# Tuning a minibinder against a DUF6883 domain

The target was a DUF6883 domain-containing protein from Oscillatoriales.

Target sequence: MSEVLKDDKSQFLARGGYDLENWQQLDRDLRVQILSLEAEPMTNTKYGQKYMIRGSLTGPNGRTLQVKTVWIVTPSETRFVTLVPD

Starting binder: MSEKEEEEIWEEYSEKRYEIIFLADKKEKVGSKDKKKAKELQKKIEEKALEIAKELVEKAGSKYLIMFFFIMFGRIFSDASIKEIIKYYKKKKQ

Backbone model:
């Protein structure tokens, strides 16, 4: 009972068909579907500029999740920071 | 666990990424010059990342945060390390 409550946000990702074993699919879907959207600059850090991107993420089961994501952009890469339900 | 507590845990553990990034930068600079040193650094990277992932499992027990950790670091982990962390999580959730 209490263990189920600890995973409340994992139920959000599970609605799109994401789980631990297909984390690579989540990574790929975020980069294809979310990184192409309009980004809003956030605080600049010594490791790079942070951006927030809101959008729709369609999972492998065809369902769409509304997400807010945060990324750090450097000259060499775009690094994932976090994702929360929108 | 509340959403606020989960966010605080993720903020703490996502900051640990810079320890791993520091080692990865060292490995990249050494790479072609000294393959033995690069292998040693890769081992240190994986050991540190595994340690952090297991602490995250113990502290939060959240699939959500473990998936974030994999997305953040999965490109530098071996498949065996990924499977070990998943196995560790499943044992703790029984």
């Amino acid at each position: 009972m209490s263990e189920v409550l600890k995973d409340d946000k994992s139920q959000f990702l599970a609605r799109g068909g994401y789980d631990l074993e297909n984390w690579q699919q989540l990574d790929r879907d975020l980069r294809v579907q979310i990184l192409s959207l309009e980004a809003e600059p956030m605080t600049n850090t010594k490791y790079g500029q942070k951006y927030m991107i809101r959008g729709s993420l369609t999972g492998p089961n065809g369902r769409t999740l509304q997400v807010k994501t945060v990324w750090i952009v450097t000259p060499s890469e775009t690094r994932f920071v976090t994702l929360v339900p929108d | 666990m509340s959403e606020k507590e989960e966010e605080e845990i993720w903020e703490e553990y996502s900051e640990k990424r810079y320890e791993i990034i520091f080692l990865a930068d060292k490995k990249e600079k050494v790479g072609s010059k000294d393959k033995k040193k690069a292998k040693e650094l890769q081992k240190k990277i994986e050991e540190k990342a595994l340690e952090i992932a297991k602490e995250l499992v113990e502290k939060a027990g959240s699939k959500y945060l473990i998936m974030f950790f994999f997305i953040m670091f999965g490109r530098i982990f071996s498949d065996a390390s990924i499977k070990e962390i998943i196995k560790y999580y499943k044992k703790k959730k029984q």

Every structure and outcome here came from a computational prediction, and none from an experiment.

## The target's Tyr47 and Leu20

Let's begin with Y18F. This variant was built from the parent sequence, meaning the best design so far, and was predicted to bind neither more strongly nor more weakly. The binder's Tyr18, on helix 1, lay against the target's Tyr47, and phenylalanine did the same, so the hydroxyl apparently mattered little. As with every tie, the parent sequence stayed.

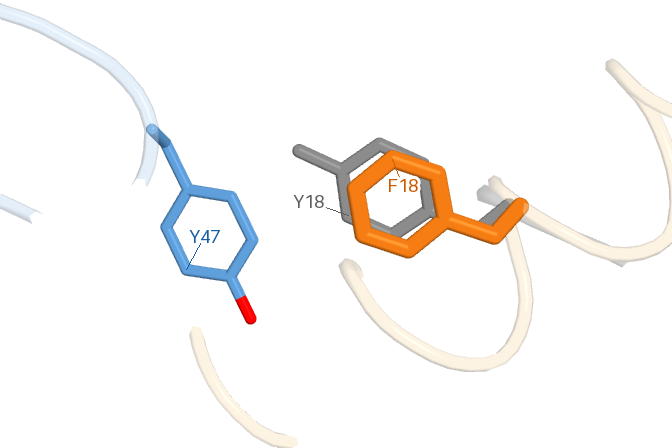
Y18F beside the target's Tyr47, with the old binder laid onto the new pose, the old side chain gray, the new one orange and target residues blue. These views use one predicted model apiece and draw its polar contacts as dashes; the text follows the consensus of the predictions, so the two can differ.

For the binder carrying Y89S+K93Q, both on helix 4, predicted association was disfavored relative to the parent sequence. The binder's Tyr89 had covered the target's Leu20, which serine hardly reached. Position 93 made no lasting contact either way, so suspicion fell on the missing ring.

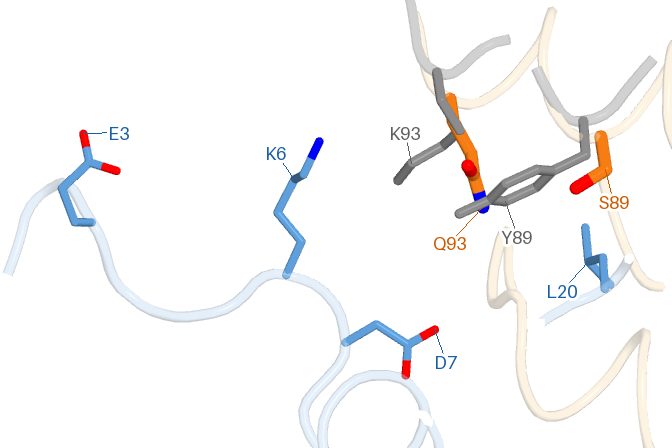
Y89S+K93Q with the target's Glu3, Lys6, Asp7 and Leu20.

The model suggested that Y89A alone left affinity lower than before. Alanine also only grazed the target's Leu20, and a salt bridge from the binder's Lys63 to the target's Asp19 disappeared. With both a polar and a nonpolar small residue falling short, we can infer that position 89 needed reach.

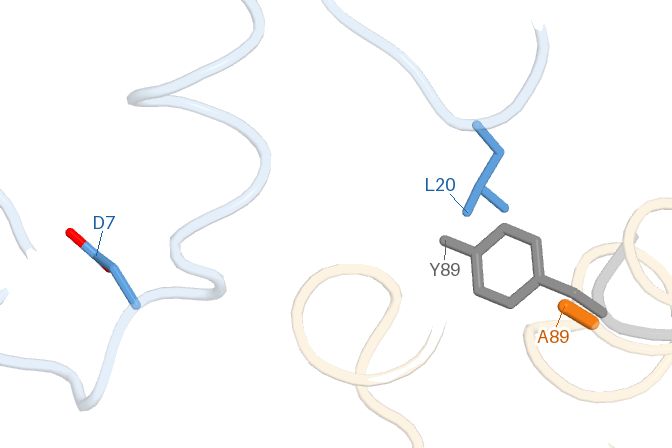
Y89A with the target's Asp7 and Leu20.

The next trial built M67S+I82Y from the parent sequence, giving a much weaker predicted binder. Met67, on the binder's helix 3, had nestled among the target's Leu13, Tyr18, Asp19 and Leu20, while serine just brushed Leu20. On helix 4, tyrosine kept Ile82's contact with the target's Trp23. Emptying a largely hydrophobic pocket was the likelier cause, though the changes were not separated.

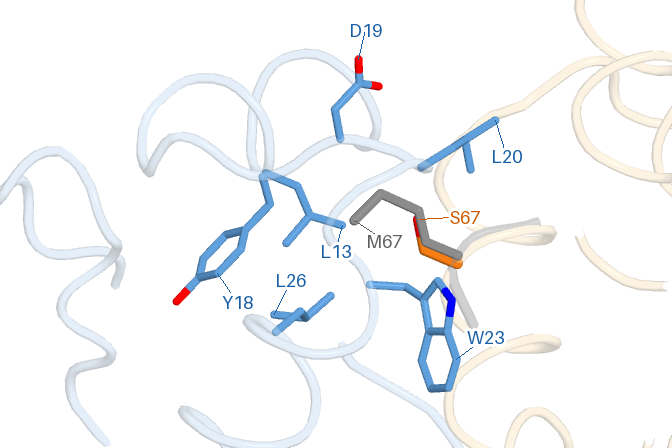
M67S with the target's Leu13, Tyr18, Asp19, Leu20, Trp23 and Leu26.

## Along the target's helices

With G74M+I82L, computed association was strongly disfavored. The binder's Gly74, on helix 3, had sat just within reach of the target's Trp23, with Ile82 against the same ring. Perhaps methionine crowded a spot where glycine let the chains approach, but the model could not place this variant reliably, so that remained a guess.

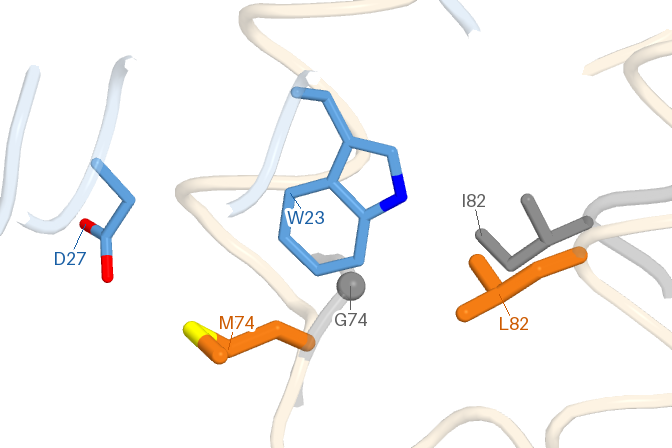
G74M+I82L with the target's Trp23 and Asp27.

K63L+M67R, both on helix 3, left modelled affinity far lower than before. Leucine kept Lys63's contact with the target's Leu20 but could not form its salt bridge to Asp19. Arginine still lay along the target's Leu13, Asp19 and Leu20, and hydrogen-bonded to the backbone of its Tyr18. That bond may not have repaid the cost of burying a charge among leucines, and the lost salt bridge could also have contributed.

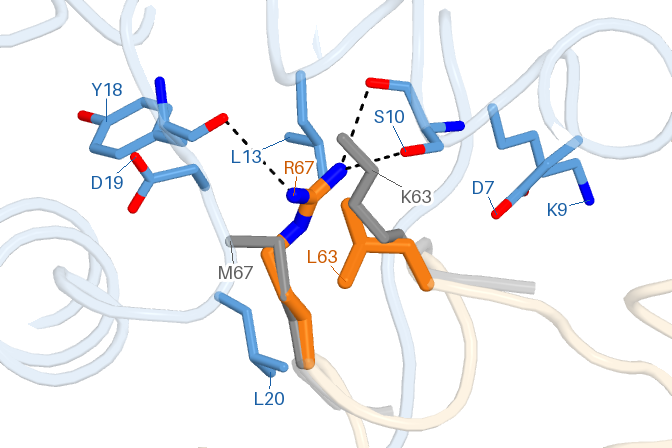
K63L+M67R with the target's Ser10, Leu13, Tyr18, Asp19 and Leu20.

The I71Y+R75Y variant, again on helix 3, was predicted to be by far the weaker binder. The binder's Ile71 had fitted against the target's Leu26, Asp27 and Phe80, while Arg75 paired with Asp27 near the like-charged Arg31. No dependable arrangement emerged for the variant. The bulky rings may simply have been too much for this space.

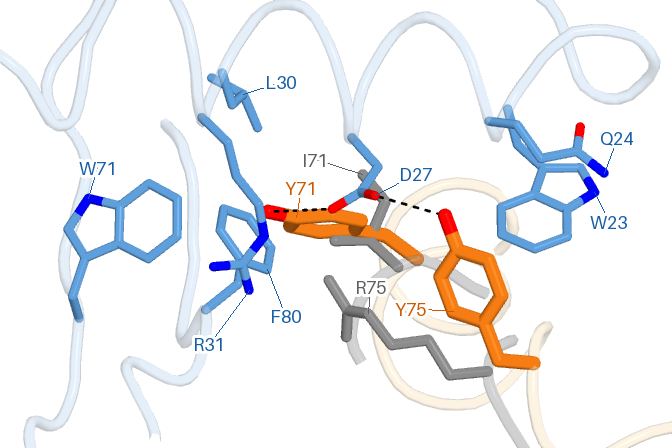
I71Y+R75Y with the target's Trp23, Asp27, Leu30, Arg31 and Phe80.

For Y64G+R75A, predicted association was also heavily disfavored, and the binder's placement was again uncertain. Tyr64, on helix 3, had rested on the target's Lys9, Ser10 and Leu13. Glycine removed that ring and tends to destabilize helices, while alanine at 75 could not pair with the target's Asp27. Either loss could have mattered.

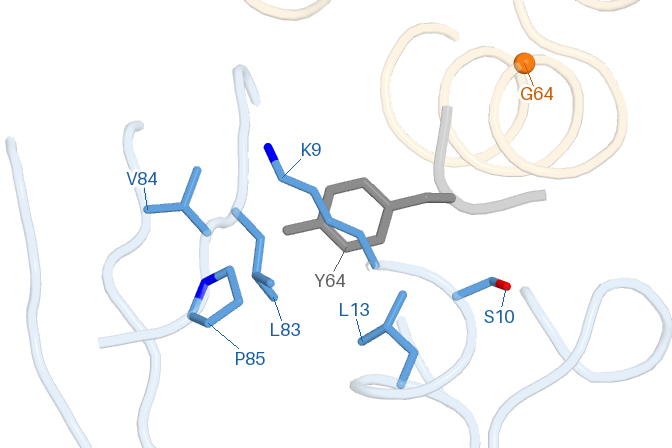
Y64G, laid onto the earlier design's pose, with the target's Lys9, Ser10, Leu13 and Leu83.

## Around the target's Phe80

The model suggested that F68L+I71V left affinity higher than before, and this became the parent sequence. Both helix 3 side chains shrank but stayed hydrophobic. Leu68 kept contact with the target's Phe80 while giving up Leu83, and Val71 still met Leu26, Asp27 and Phe80.

Elsewhere, the binder's Met72 reached the target's Phe80, its Lys63 reached Ser10, and its Glu6 formed a salt bridge with Lys9. Less bulk may have let the helix settle better, though neither change could claim the credit alone.

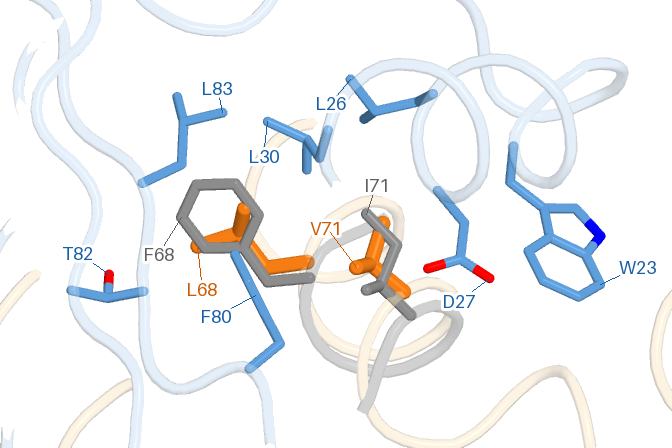
F68L+I71V with the target's Leu26, Asp27, Phe80 and Leu83.

The R75S+Y89F variant was built from this new parent sequence and came out neither stronger nor weaker in the prediction. Phenylalanine still covered the target's Leu20, consistent with the ring being what counted at 89. Serine, which only skimmed the target's Trp23, gave up both the attraction to Asp27 and the repulsion from Arg31, and these may have offset each other. In hindsight, losing Arg75 probably did not explain the earlier large drops by itself.

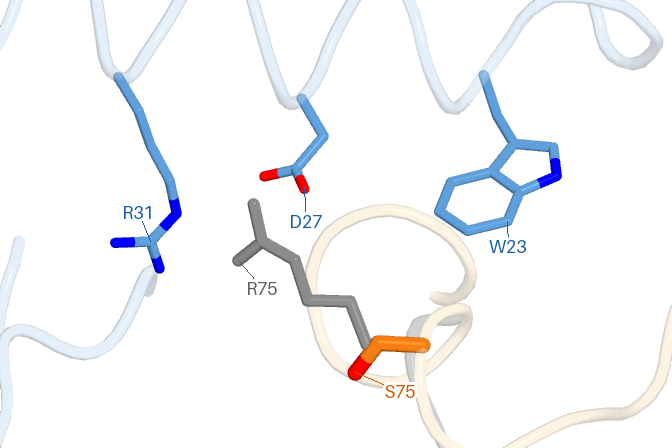
R75S with the target's Trp23, Asp27 and Arg31.

For the binder carrying M72Q, computed association was favored over the parent sequence, and this change was carried forward too. Methionine, on helix 3, had lain against the target's Phe80 and Val81. Glutamine stayed against Phe80 and hydrogen-bonded to its backbone. This is a strand residue, and an exposed strand backbone offers polar groups that an amide can satisfy far better than methionine can.

The binder also shifted. On helix 1, Glu15 gained a hydrogen bond to the target's Tyr47, Phe22 met the same ring, and Glu6 bonded to the backbone of the target's Lys9. The benefit may therefore have been spread across the interface.

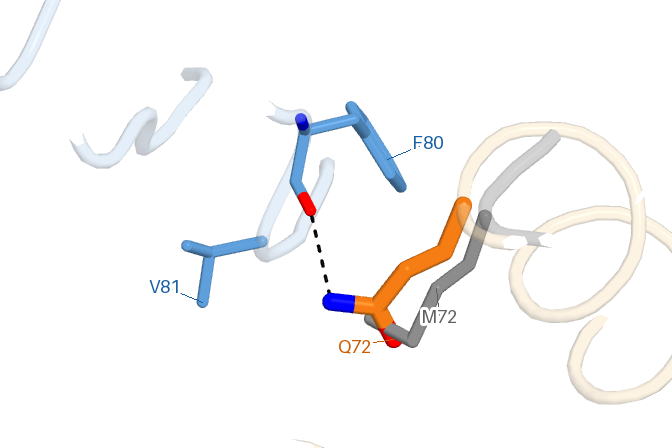
M72Q with the target's Phe80 and Val81.

## The target's Trp23, Tyr47 and Leu20

F70L, on helix 3, left predicted affinity where it was. The binder's Phe70 had spanned the target's Leu20 and Trp23, and leucine kept only Trp23. A salt bridge appeared between the binder's Asp25 and the target's Arg79. Other binder residues already surrounded Leu20, which may have made the lost contact dispensable.

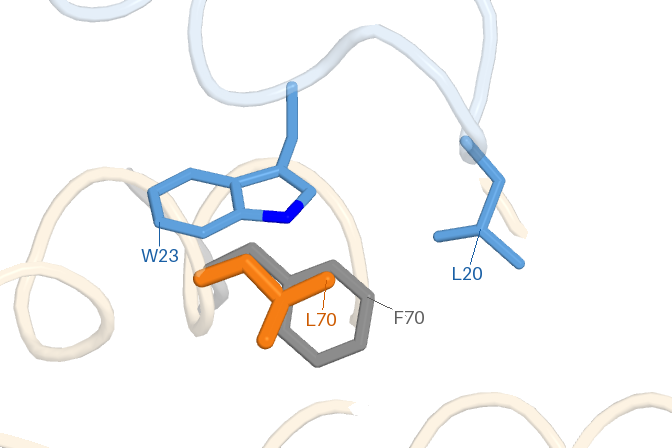
F70L with the target's Leu20 and Trp23.

The F22D+F70L variant was likewise predicted to be neither the stronger nor the weaker binder. Leu70 behaved as before, while aspartate at 22 replaced ring packing with a hydrogen bond to the target's Tyr47. The binder moved, bringing its Ile21 against Tyr47 but breaking Glu15's bond to that ring and Glu6's bond to the target's Lys9 backbone. It looked like an even trade.

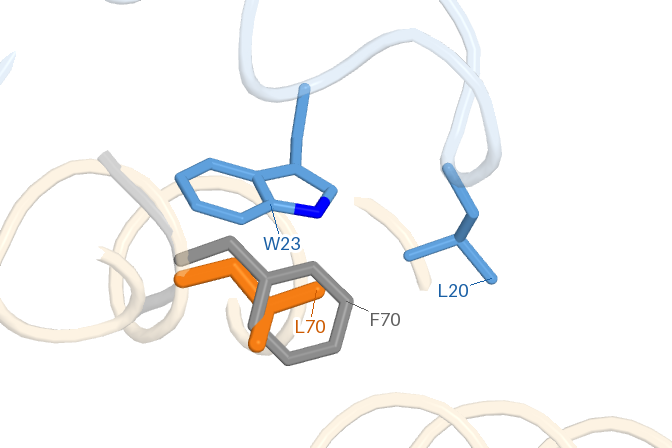
F70L, in the F22D+F70L variant, with the target's Leu20 and Trp23.

With Y18F+F70L, modelled association was on par with the parent sequence. Phe18 retained the tyrosine's contacts with the target's Tyr47 and Val81 and added Ile72, while Leu70 again let go of Leu20. Each change had been neutral alone, and so were the two together.

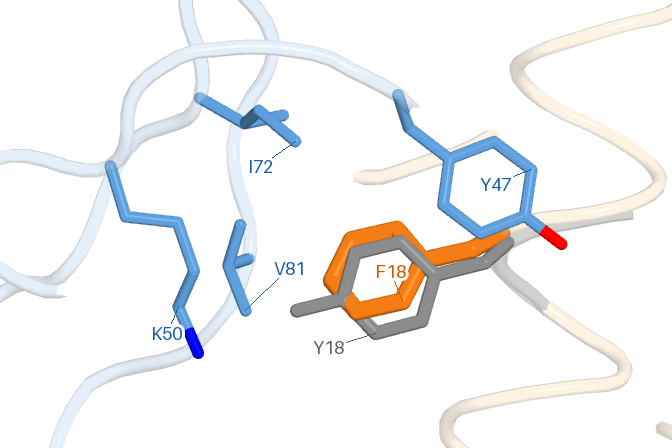
Y18F with the target's Tyr47, Lys50, Ile72 and Val81.

The model suggested that I86L, on helix 4, left affinity unchanged. Both isomers leaned on the target's Leu20, so the branching seemed unimportant. Farther off, the binder's Lys63 moved against the target's Asp19, and its Asp25 traded contacts with Pro75 and the Ser76 backbone for a salt bridge to Arg79.

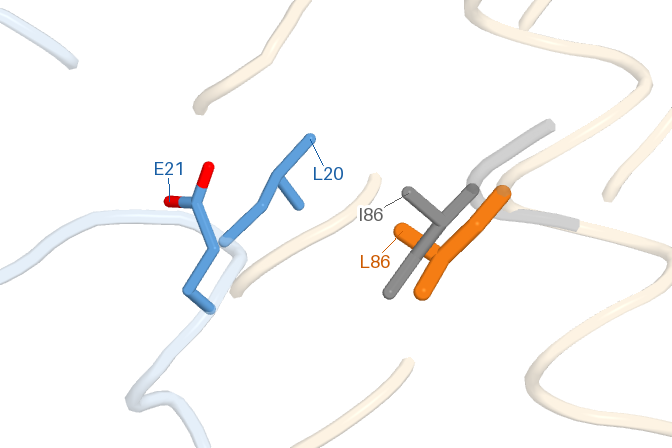
I86L with the target's Leu20 and Glu21.

## Helix 1 and the target's loops

The E6L+M67L variant was predicted to bind about as strongly as its parent sequence. On helix 1, leucine still touched the target's Lys9, but lost Glu6's salt bridge and backbone bond there, along with its contacts to Leu5 and Asp7 and its repulsion from Asp8. Leu67 kept methionine's neighbors and also reached the target's Trp23 and Leu26. Set beside serine and arginine, this suggested that 67 suited a sizable hydrophobic residue, although a gain at one site could have hidden a loss at the other.

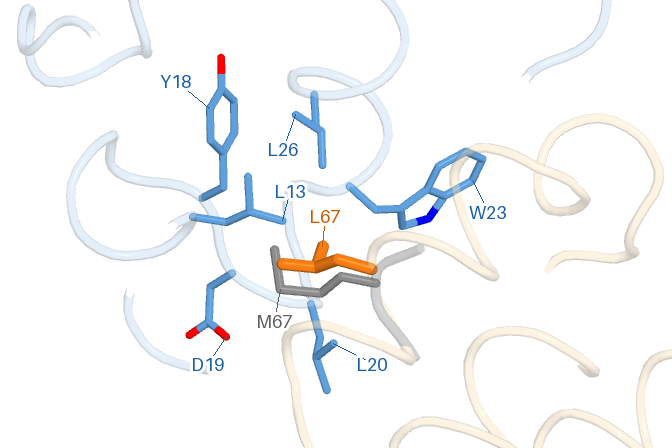
M67L with the target's Leu13, Tyr18, Asp19, Leu20, Trp23 and Leu26.

For the binder carrying M1L+D25N, predicted association was disfavored. Position 1 went from no stable contact to a glancing one with the target's Leu5. Asp25, on helix 1, had hydrogen-bonded to the target's Thr74 and Ser76 and rested against Pro75, whereas asparagine held none of these. The binder shifted, losing bonds from Glu6 to the target's Lys9 backbone and from Trp10 to Thr82, as well as Phe22's contact with Tyr47. A charged carboxylate plausibly held this loop better than a neutral amide.

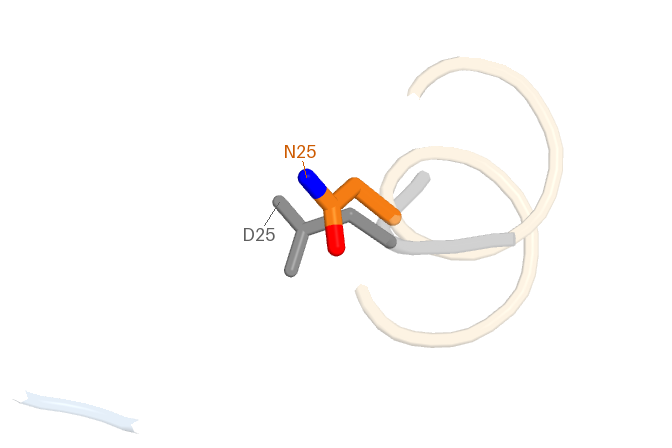
D25N, with the old binder laid onto the new pose and no target residue near enough to draw.

E6K+E15Q left computed affinity lower than before. The binder's new Lys6 bonded to the backbone of the target's own Lys6 but gave up Lys9, which paired with the binder's Glu3 instead. Gln15 lost glutamate's hydrogen bond to the target's Tyr47. The binder's Trp10, Phe22 and Asp25 also lost contacts with the target's Thr82, Tyr47 and Thr74, respectively. Helix 1 seemed to have loosened, though we cannot say which change was responsible.

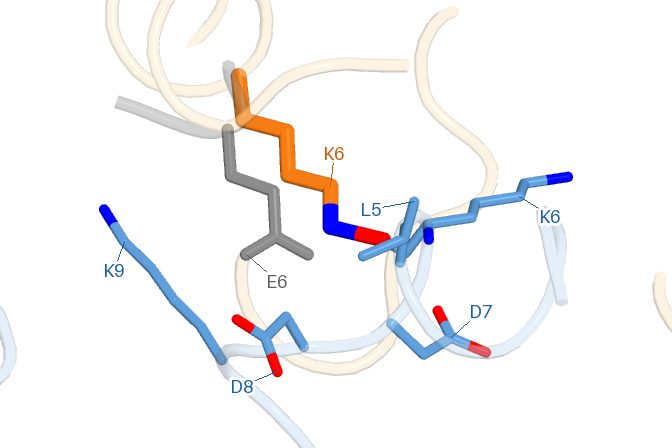
E6K with the target's Leu5, Lys6, Asp7, Asp8 and Lys9.

## What the target wants

The best design overall carried F68L+I71V+M72Q. It was predicted to bind far better than the starting binder, with a confidently modelled interface.

Final binder: MSEKEEEEIWEEYSEKRYEIIFLADKKEKVGSKDKKKAKELQKKIEEKALEIAKELVEKAGSKYLIMLFFVQFGRIFSDASIKEIIKYYKKKKQ

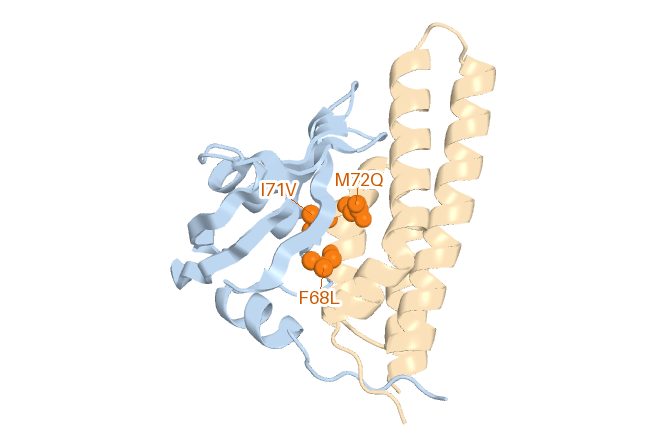
The whole final complex, with the target pale blue, the binder pale orange and the side chains that differ from the start as orange spheres.

The predictions favored an interface centered on the binder's helix 3. It had a ring at 64 against the target's Leu13, methionine or leucine at 67, and compact hydrophobic residues at 68 and 71 against the target's Phe80. Glutamine at 72 supplied an amide for that residue's backbone.

Around this core, they favored an aromatic residue at 89 and isoleucine or leucine at 86 over the target's Leu20, with Lys63 paired to its Asp19. On helix 1, they favored keeping Asp25 for the target's Thr74 and Ser76 and, less certainly, the glutamates at 6 and 15. Positions 18, 22, 70 and 75 tolerated the substitutions found in the tied variants.

The clearest thing to avoid was a small residue at 89. The other warnings came from paired changes and were less certain: serine or arginine at 67, glycine at 64, added bulk at 71 or 74, and loss of the charge at 25.